User: The target is a DUF3558 domain-containing protein from Lentzea, possibly just one domain of it, and the binder is a 66-residue minibinder.

Target sequence: MRRVVLLFALAAVLTGCSETTTGTPSAGGETPTAGSSSTKAPTSSKAPVTRPKKIDLKTLGDPCAFFYPAAVQTQFGLRNINVSDQTGLWPGAKACGASTEDRSALYIHTAIVSEGVEPKYSSGAGVTKEQVAGFTAYQKTDDVLKACTLAIDVADGQMLMMMAFEPSAKDPQIFCPKVKAMSEAVLAGS

Starting binder: QSRDEAYAKVFNKLFKRLKKRAEEKGDPKAKYLLEKFKEIREKLKKNPNYSKFAPSLQAAKYVLEQ

Computed backbone of the complex, before any changes:
């Protein structure tokens, strides 16, 4: 039957994306050695901050509640869920950590109400912009600990900082998928 | 007062706690973190910027709470 085969083949071709032709005047967008008359000002592509729902960390109660769902505990093999005091770093912060049954990771999240992601956590060497449960977030590894951190832009002047780490690990990059998965689970349950 | 001064107080308190746990309990995580905090201290002598290490301070605080 013609429909089935053709549709599949067409989909592959459609991923061929926009090609630019070299040296062609209009259309290509690669212009730009048109030096003298410059085109208009260069376009800076900054994606807007995205927040699919309103979160106000100032109203957060028990910071460990994010870990209480049995599905979260099973997915991440959590043990030893307990409150952490991070108020020395961030006044008013509420934090919770957990270890894993297999001792492969420590997780901590800190709800920070004393500063947002801008500008300290949204830029700088090693920072990668991500989307986490529809929220704009910023990922970075930490060389001192073997850690990966996500600073999640939940509200102006606030952030949810998520970290996965294990000091004995060799490579902090292994924690980046882990901290992203944890952050997705936590934000989905909010 | 200043945010960096507050981070410096946290650093110094955690340094003392890491040293105590490393020496009294022989805790390998505390020994590892103590050596890293010695390295940070040398960097901070050259360029005092404690807030740059906030993620490391957070993690060390949590480890010491365990």
């Amino acid at each position: 039957m013609r429909r089935v085969v053709l549709l599949f083949a067409l989909a592959a071709v459609l991923t061929g994306c926009s090609e630019t032709t070299t040296g062609t005047p209009s259309a290509g967008g690669e212009t730009p050695t048109a030096g003298s008359s410059s085109t208009k000002a260069p376009t800076s592509s900054k994606a807007p901050v995205t927040r699919p729902k309103k979160i106000d960390l100032k109203t957060l109660g028990d910071p460990c509640a994010f870990f209480y769902p049995a599905a979260v505990q099973t997915q991440f093999g959590l043990r030893n869920i307990n409150v952490s005091d991070q108020t020395g770093l961030w006044p008013g912060a509420k934090a919770c950590g957990a270890s894993t049954e297999d001792r492969s990771a420590l997780y901590i999240h800190t709800a920070i109400v004393s500063e947002g992601v801008e500008p300290k956590y949204s830029s700088g060497a090693g920072v990668t912009k991500e989307q986490v449960a529809g929220f704009t977030a910023y990922q970075k590894t930490d060389d001192v600990l073997k850690a990966c951190t996500l600073a999640i832009d939940v509200a102006d002047g606030q952030m949810l900082m998520m970290m996965a780490f294990e000091p004995s690990a060799k490579d902090p990059q292994i924690f980046c998928p882990k901290v992203k998965a944890m952050s997705e689970a936590v934000l989905a349950g909010s | 007062q200043s945010r960096d001064e507050a981070y410096a107080k946290v650093f110094n308190k955690l340094f003392k706690r890491l040293k105590k746990r490393a020496e009294e309990k022989g805790d390998p995580k505390a020994k590892y973190l103590l050596e890293k905090f010695k390295e940070i201290r040398e960097k901070l002598k050259k360029n005092p910027n404690y807030s740059k290490f906030a993620p490391s301070l957070q993690a060390a605080k949590y480890v010491l709470e365990q």

Where does the binder sit?

Reply: Its helix 3 lies on target strands carrying S84, L106, I108 and F165. Helix 1 meets the target's G88–P91 loop, and helix 2 meets the loops bearing V144 and P167. All structures and outcomes here are computed, not measured, and judged at the interface. Each mutant builds on the incumbent, the best design so far.

User: Binder R3, in helix 1, lies near target K120, a like charge. In helix 3, Q58 hydrogen-bonds to target Q86 and T110, and Y62 rests on G97, L106, I108 and F165. Would you expect R3P+Q58I+Y62W to help engagement?

Reply: No, it should hinder engagement badly. The pose shifts: I58 meets target I108, M163 and F165, while W62 lands on W90, Y121 and M161. Proline may disturb helix 1, but no substitution is tested alone.

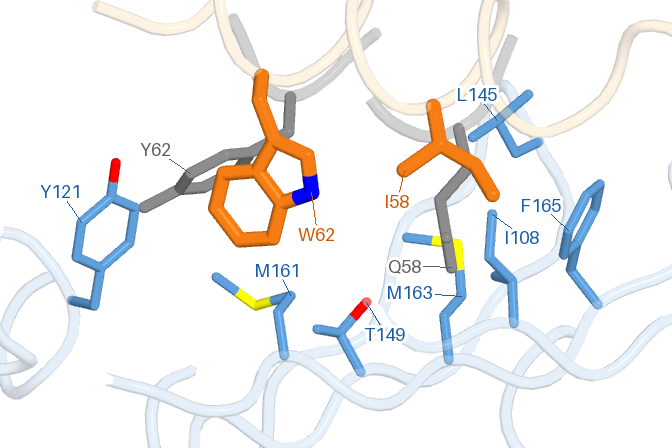
Q58I and Y62W near target I108, Y121 and M161, the old binder overlaid on the new pose, with old side chains gray, new ones orange and target residues blue. Throughout, dashed lines are the polar contacts of just the one model drawn; the text follows the consensus of the predictions, so the two can differ.

User: In helix 3, binder A59 touches target L145 and F165, and V63 touches F165. Claim: R3F+A59M+V63L and the incumbent bind about equally. True or false?

Reply: False; predicted binding is far worse, and no reliable placement emerges. Larger side chains may not fit against target F165, though R3F could also contribute.

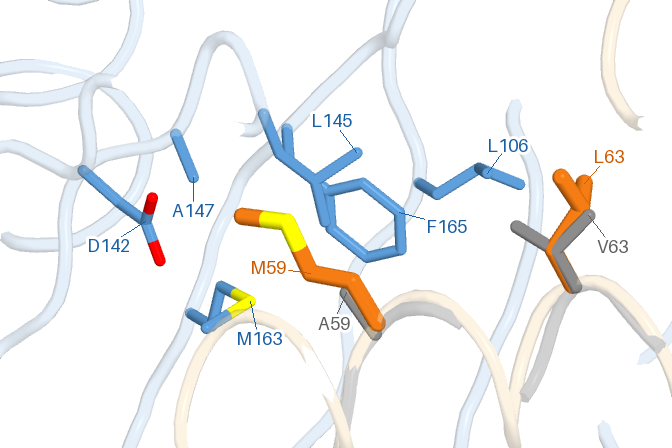
A59M and V63L near target L145 and F165, overlaid on the incumbent's pose.

User: Binder A6, in helix 1, only grazes target G88. Does A6R undermine what the incumbent does well?

Reply: No, it is predicted to build on it, and A6R is carried forward. R6 hydrogen-bonds to the backbone of target G88 and L89 and lies against G88 and P91. Arginine's length and donor groups probably suit this loop's exposed carbonyls.

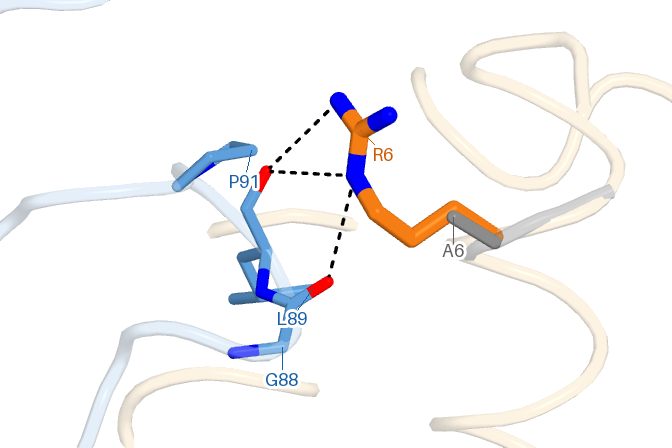
A6R beside target G88, L89 and P91.

User: Binder E65, in helix 3, hydrogen-bonds to target S84 and the D85 backbone. Would you expect E65R to loosen the hold?

Reply: Yes, the modelled hold loosens greatly. R65 finds no lasting contact, even with acidic target D85 nearby. The site probably wants an acceptor for its hydroxyl and backbone NH, and arginine is a donor.

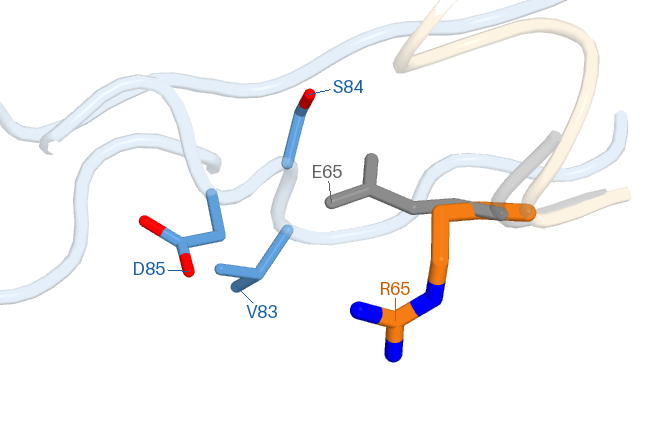
E65R beside target V83, S84 and D85.

User: In the incumbent, R3 forms a salt bridge with target E115, and helix 2's Y32 rests on target P167 and bonds to its backbone. Should R3Y+Y32H+E65N, which also replaces the S84 partner, help engagement?

Reply: No, it should hinder it. Y3 trades the salt bridge for a hydrogen bond to target K120, H32 keeps only the backbone bond, and N65 makes no stable contact. Asparagine may be too short to replace glutamate, though all three could share the cost.

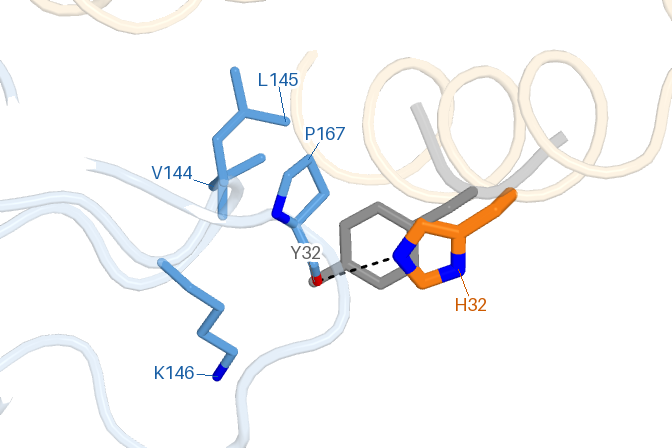
Y32H near target V144, L145 and P167.

User: Binder R3 pairs with target E115, R6 grips the G88 loop, and loop residue N47 has no regular partner. True or false: R3I+R6A+N47D binds about as well as the incumbent?

Reply: True, the predictions are about equal, and the incumbent stays. I3 and D47 make no lasting contact, and A6 only brushes the loop. Elsewhere, binder K43 pairs with target D143 and Y50 bonds to D142, which may offset losing both arginines.

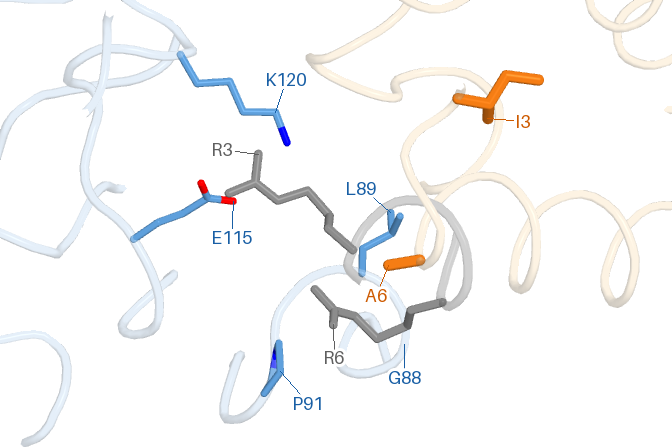
R3I and R6A near target G88, L89, E115 and K120.

User: In helix 3, binder A54 touches target W90, Q58 sits among Q86, W90, I108 and M163, and A59 meets L145 and F165. Does A54Y+Q58Y+A59S undermine that fit?

Reply: Yes, severely, in the prediction. Both tyrosines touch more of the target, including M161, and S59 keeps alanine's partners. But binder R6 and Y7 lose backbone bonds to the G88 loop, so the added bulk may displace helix 1.

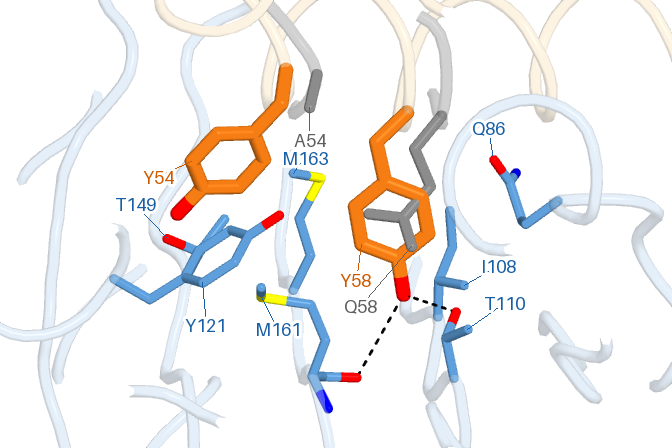
A54Y and Q58Y among target Q86, Y121, M161 and M163.

User: Would E65L, putting leucine where the binder bonds to target S84 and D85, loosen the hold?

Reply: Yes, it is expected to loosen sharply. L65 merely grazes target V83. Leucine cannot hydrogen-bond through its side chain, so it probably leaves this polar strand edge unsatisfied.

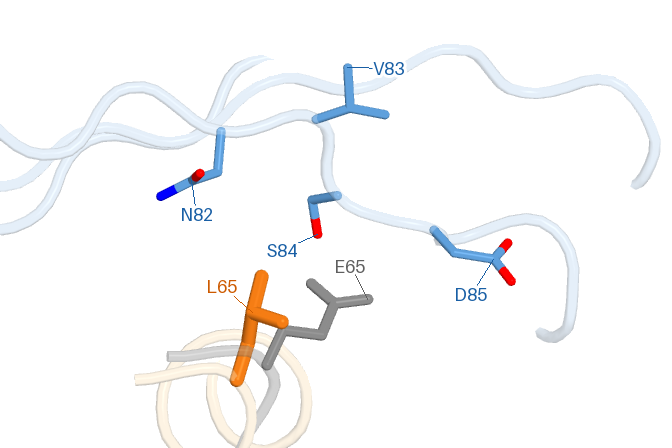
E65L near target V83, S84 and D85.

User: Binder Y62 covers target G97, L106 and I108 and bonds to the A98 backbone. Would you expect Y62A to help?

Reply: No, it should hinder engagement. A62 still touches target L106 and I108 but loses G97 and A98. Glycine leaves room on the strand surface, which a large ring probably fills better than a methyl group.

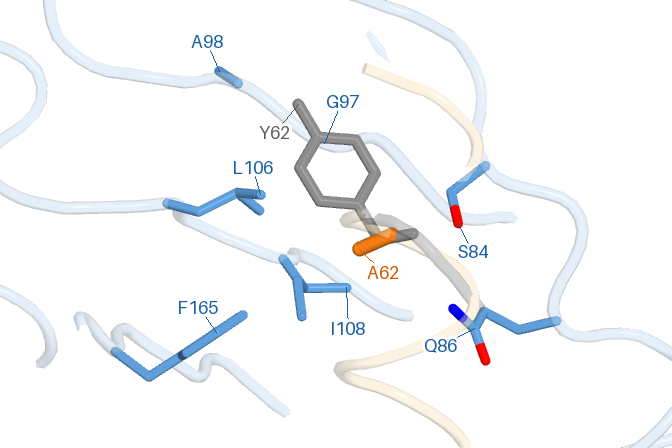
Y62A over target G97, A98, L106 and I108.

User: Binder R6 bonds to the target's G88 and L89 backbone, its neighbour Y7 to L89 and W90, and E65 to S84 and D85. Claim: R6L+Y7L+E65Y matches the incumbent. True or false?

Reply: False; it is predicted to bind far worse. L6 touches target P91 and L7 touches L89, without hydrogen bonds, while Y65 has no settled partner. Losing polar anchors on two helices is the likely cost, though their shares are unknown.

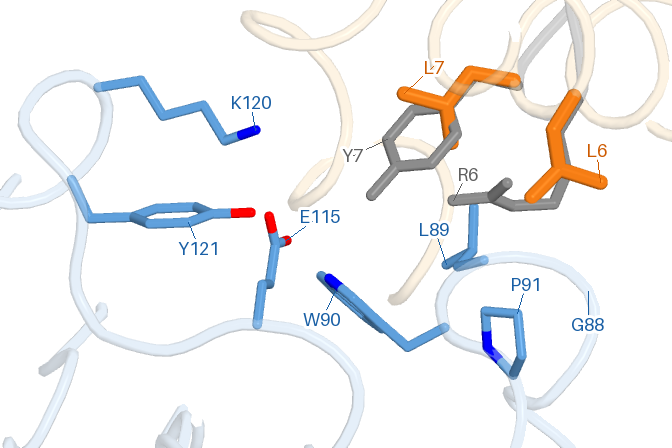
R6L and Y7L beside target L89, W90 and P91.

User: Binder P55, early in helix 3, rests on target T149. Does P55D undermine the incumbent's fit?

Reply: No, it keeps pace in the prediction, and the incumbent stays. D55 pairs with target K140, bonds to T149 and touches M163, but also approaches acidic D142. Attraction and repulsion may roughly cancel.

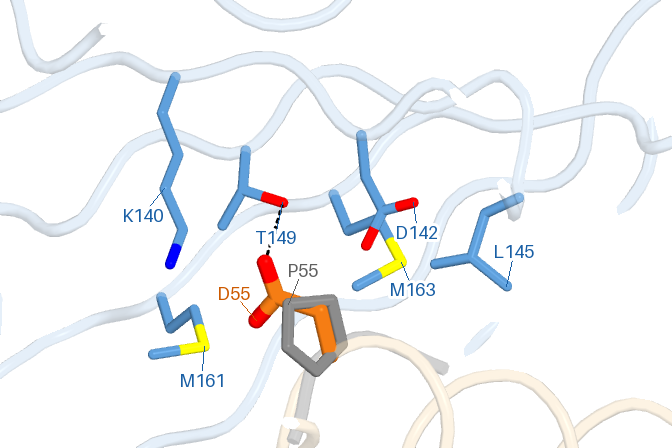
P55D among target K140, D142, T149 and M163.

User: In helix 3, binder F53 has no regular contact, Q58 bonds to target T110 amid W90, I108 and M163, and Y62 covers G97. Would you expect F53Y+Q58I+Y62W to loosen the hold?

Reply: No, the modelled hold tightens, and these substitutions join A6R in the incumbent. Y53 reaches target V144. I58 gives up the T110 bond but keeps its mostly nonpolar neighbours, and W62 spreads across S84, G97, A98, L106 and I108. Better nonpolar packing is plausible, but no single substitution can take credit. Q58I+Y62W fares poorly with R3P on the starting binder, so context evidently matters.

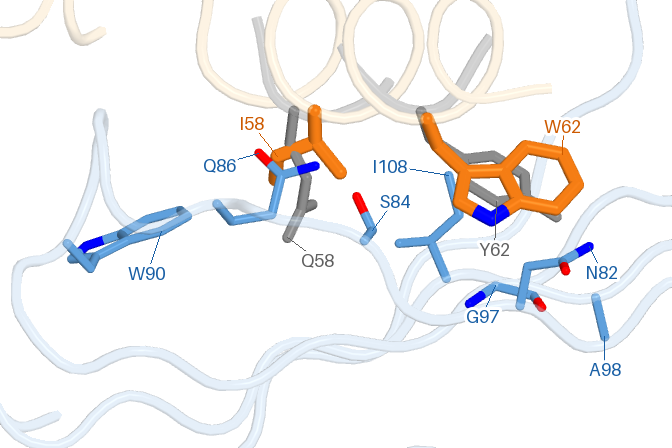
Q58I and Y62W among target S84, W90, G97 and I108.

User: Binder L33, in helix 2, grazes target L145; L57, in helix 3, touches L89; and E65 bonds to S84 and D85. Should L33M+L57I+E65A help engagement?

Reply: No, it should hinder it greatly, and the mutant has no dependable docked position. Losing glutamate's hydrogen bonds would fit the other results at 65, although the two nonpolar swaps may contribute.

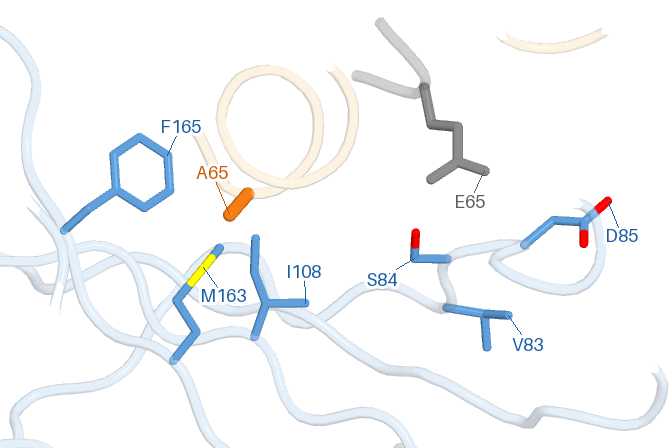
E65A near target S84 and D85, overlaid on the incumbent's pose.

User: Binder R6 holds target G88, L89 and P91, while in helix 2, K29 touches L106 and I40 touches V144. True or false: R6Q+K29E+I40N binds about as well as the incumbent?

Reply: False; computed binding is far worse. Q6 bonds to the loop backbone but loses arginine's packing, E29 moves to target P167, and N40 stays on V144. An acid near target E166 and a polar group against valine may both be unwelcome.

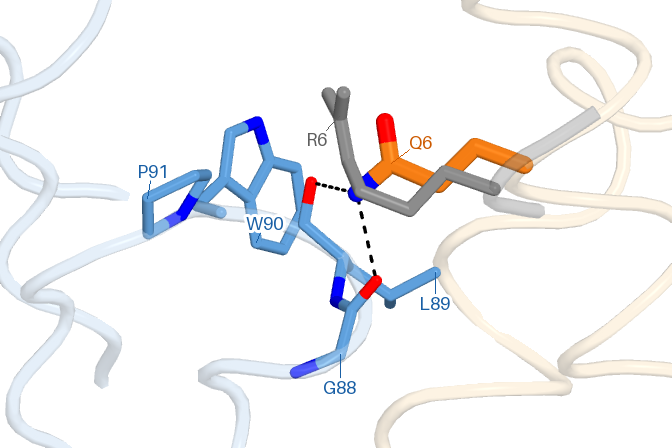
R6Q beside target G88, L89 and P91.

User: Binder Y7 meets target L89 and W90, I58 nestles against W90, I108 and M163, and A59 faces L145 and F165. Does Y7M+I58F+A59F undermine this?

Reply: Yes, heavily: the prediction yields no trustworthy binding arrangement. Two adjacent phenylalanines may overfill the space beneath helix 3, and methionine lacks Y7's hydroxyl.

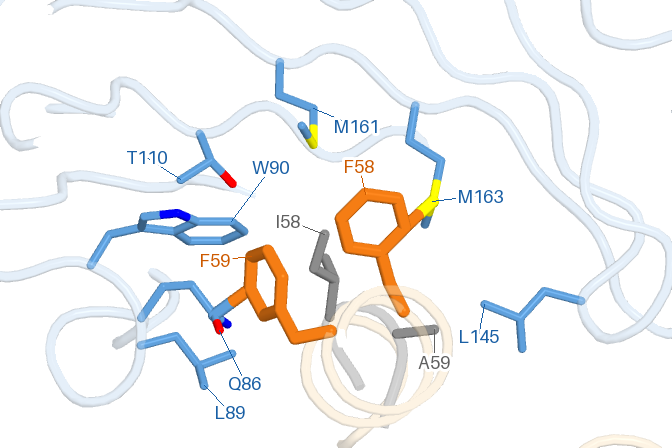
I58F and A59F near target W90, L145 and M163, overlaid on the incumbent's pose.

User: Binder K29 lies against target L106. Would you expect K29R to loosen the hold?

Reply: Yes, the predicted hold loosens. R29 keeps target L106 and adds P167, a salt bridge with E166 and a bond to the R103 backbone. Binder R3 and E39 lose some contacts, but the contacts do not clearly explain the decline.

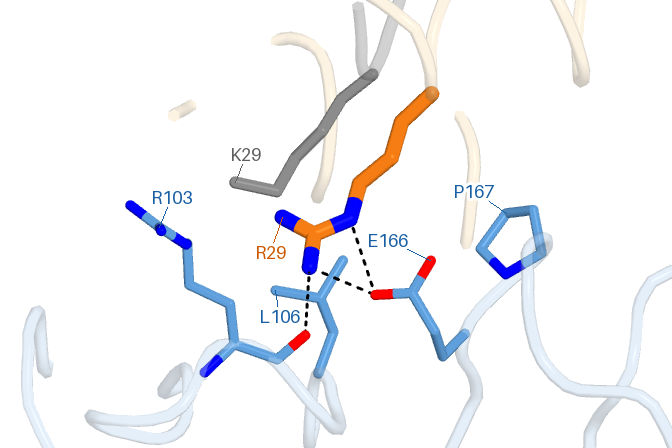
K29R among target R103, L106, E166 and P167.

User: Binder R3 now pairs with target E115, lies against K120 and hydrogen-bonds to Y121. Would R3I help engagement?

Reply: No, it should hinder it greatly. I3 makes no lasting contact, probably lacking the reach and charge for this polar patch. R3I is tolerated in the earlier R3I+R6A+N47D mutant, but that incumbent lacks the Y121 bond, and other contacts may compensate there.

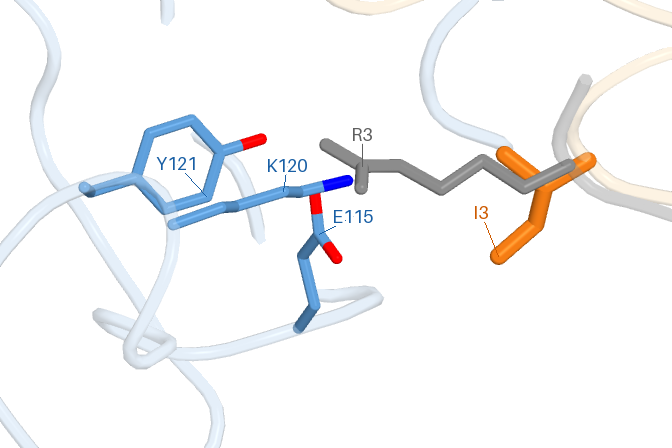
R3I near target E115, K120 and Y121.

User: Which design is best overall?

Reply: The one carrying A6R+F53Y+Q58I+Y62W. It is predicted to bind far better than the starting binder, with a confidently modelled interface.

Its sequence: QSRDERYAKVFNKLFKRLKKRAEEKGDPKAKYLLEKFKEIREKLKKNPNYSKYAPSLIAAKWVLEQ

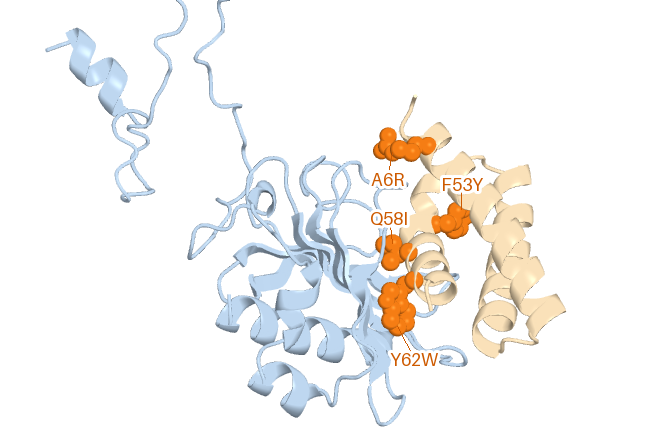
The final complex, with the target pale blue, the binder pale orange and side chains that differ from the start as orange spheres.

User: What does this target want from a binder?

Reply: The predictions favor helix 3 lying closely on the target's strands, with a large aromatic at binder 62 over target G97, L106 and I108, a medium-sized residue such as isoleucine at 58, and alanine at 59. They most consistently favor glutamate at 65, bonded to target S84 and D85, since every mutant replacing it falls behind.

In helix 1 they favor arginine at 3 for target E115 and Y121, and arginine at 6 with tyrosine at 7 for the G88–P91 loop, although the arginines' value depends on context. Binder I40 and Y53 help cover target V144, and lysine is preferred to arginine at 29.

They disfavor removing the ring at 62, stripping hydrogen-bonding groups from 6, 7 and 65, and, judging only from combined substitutions, adding bulk at 54, 58 and 59. Extra contacts or a new salt bridge do not by themselves improve predicted binding.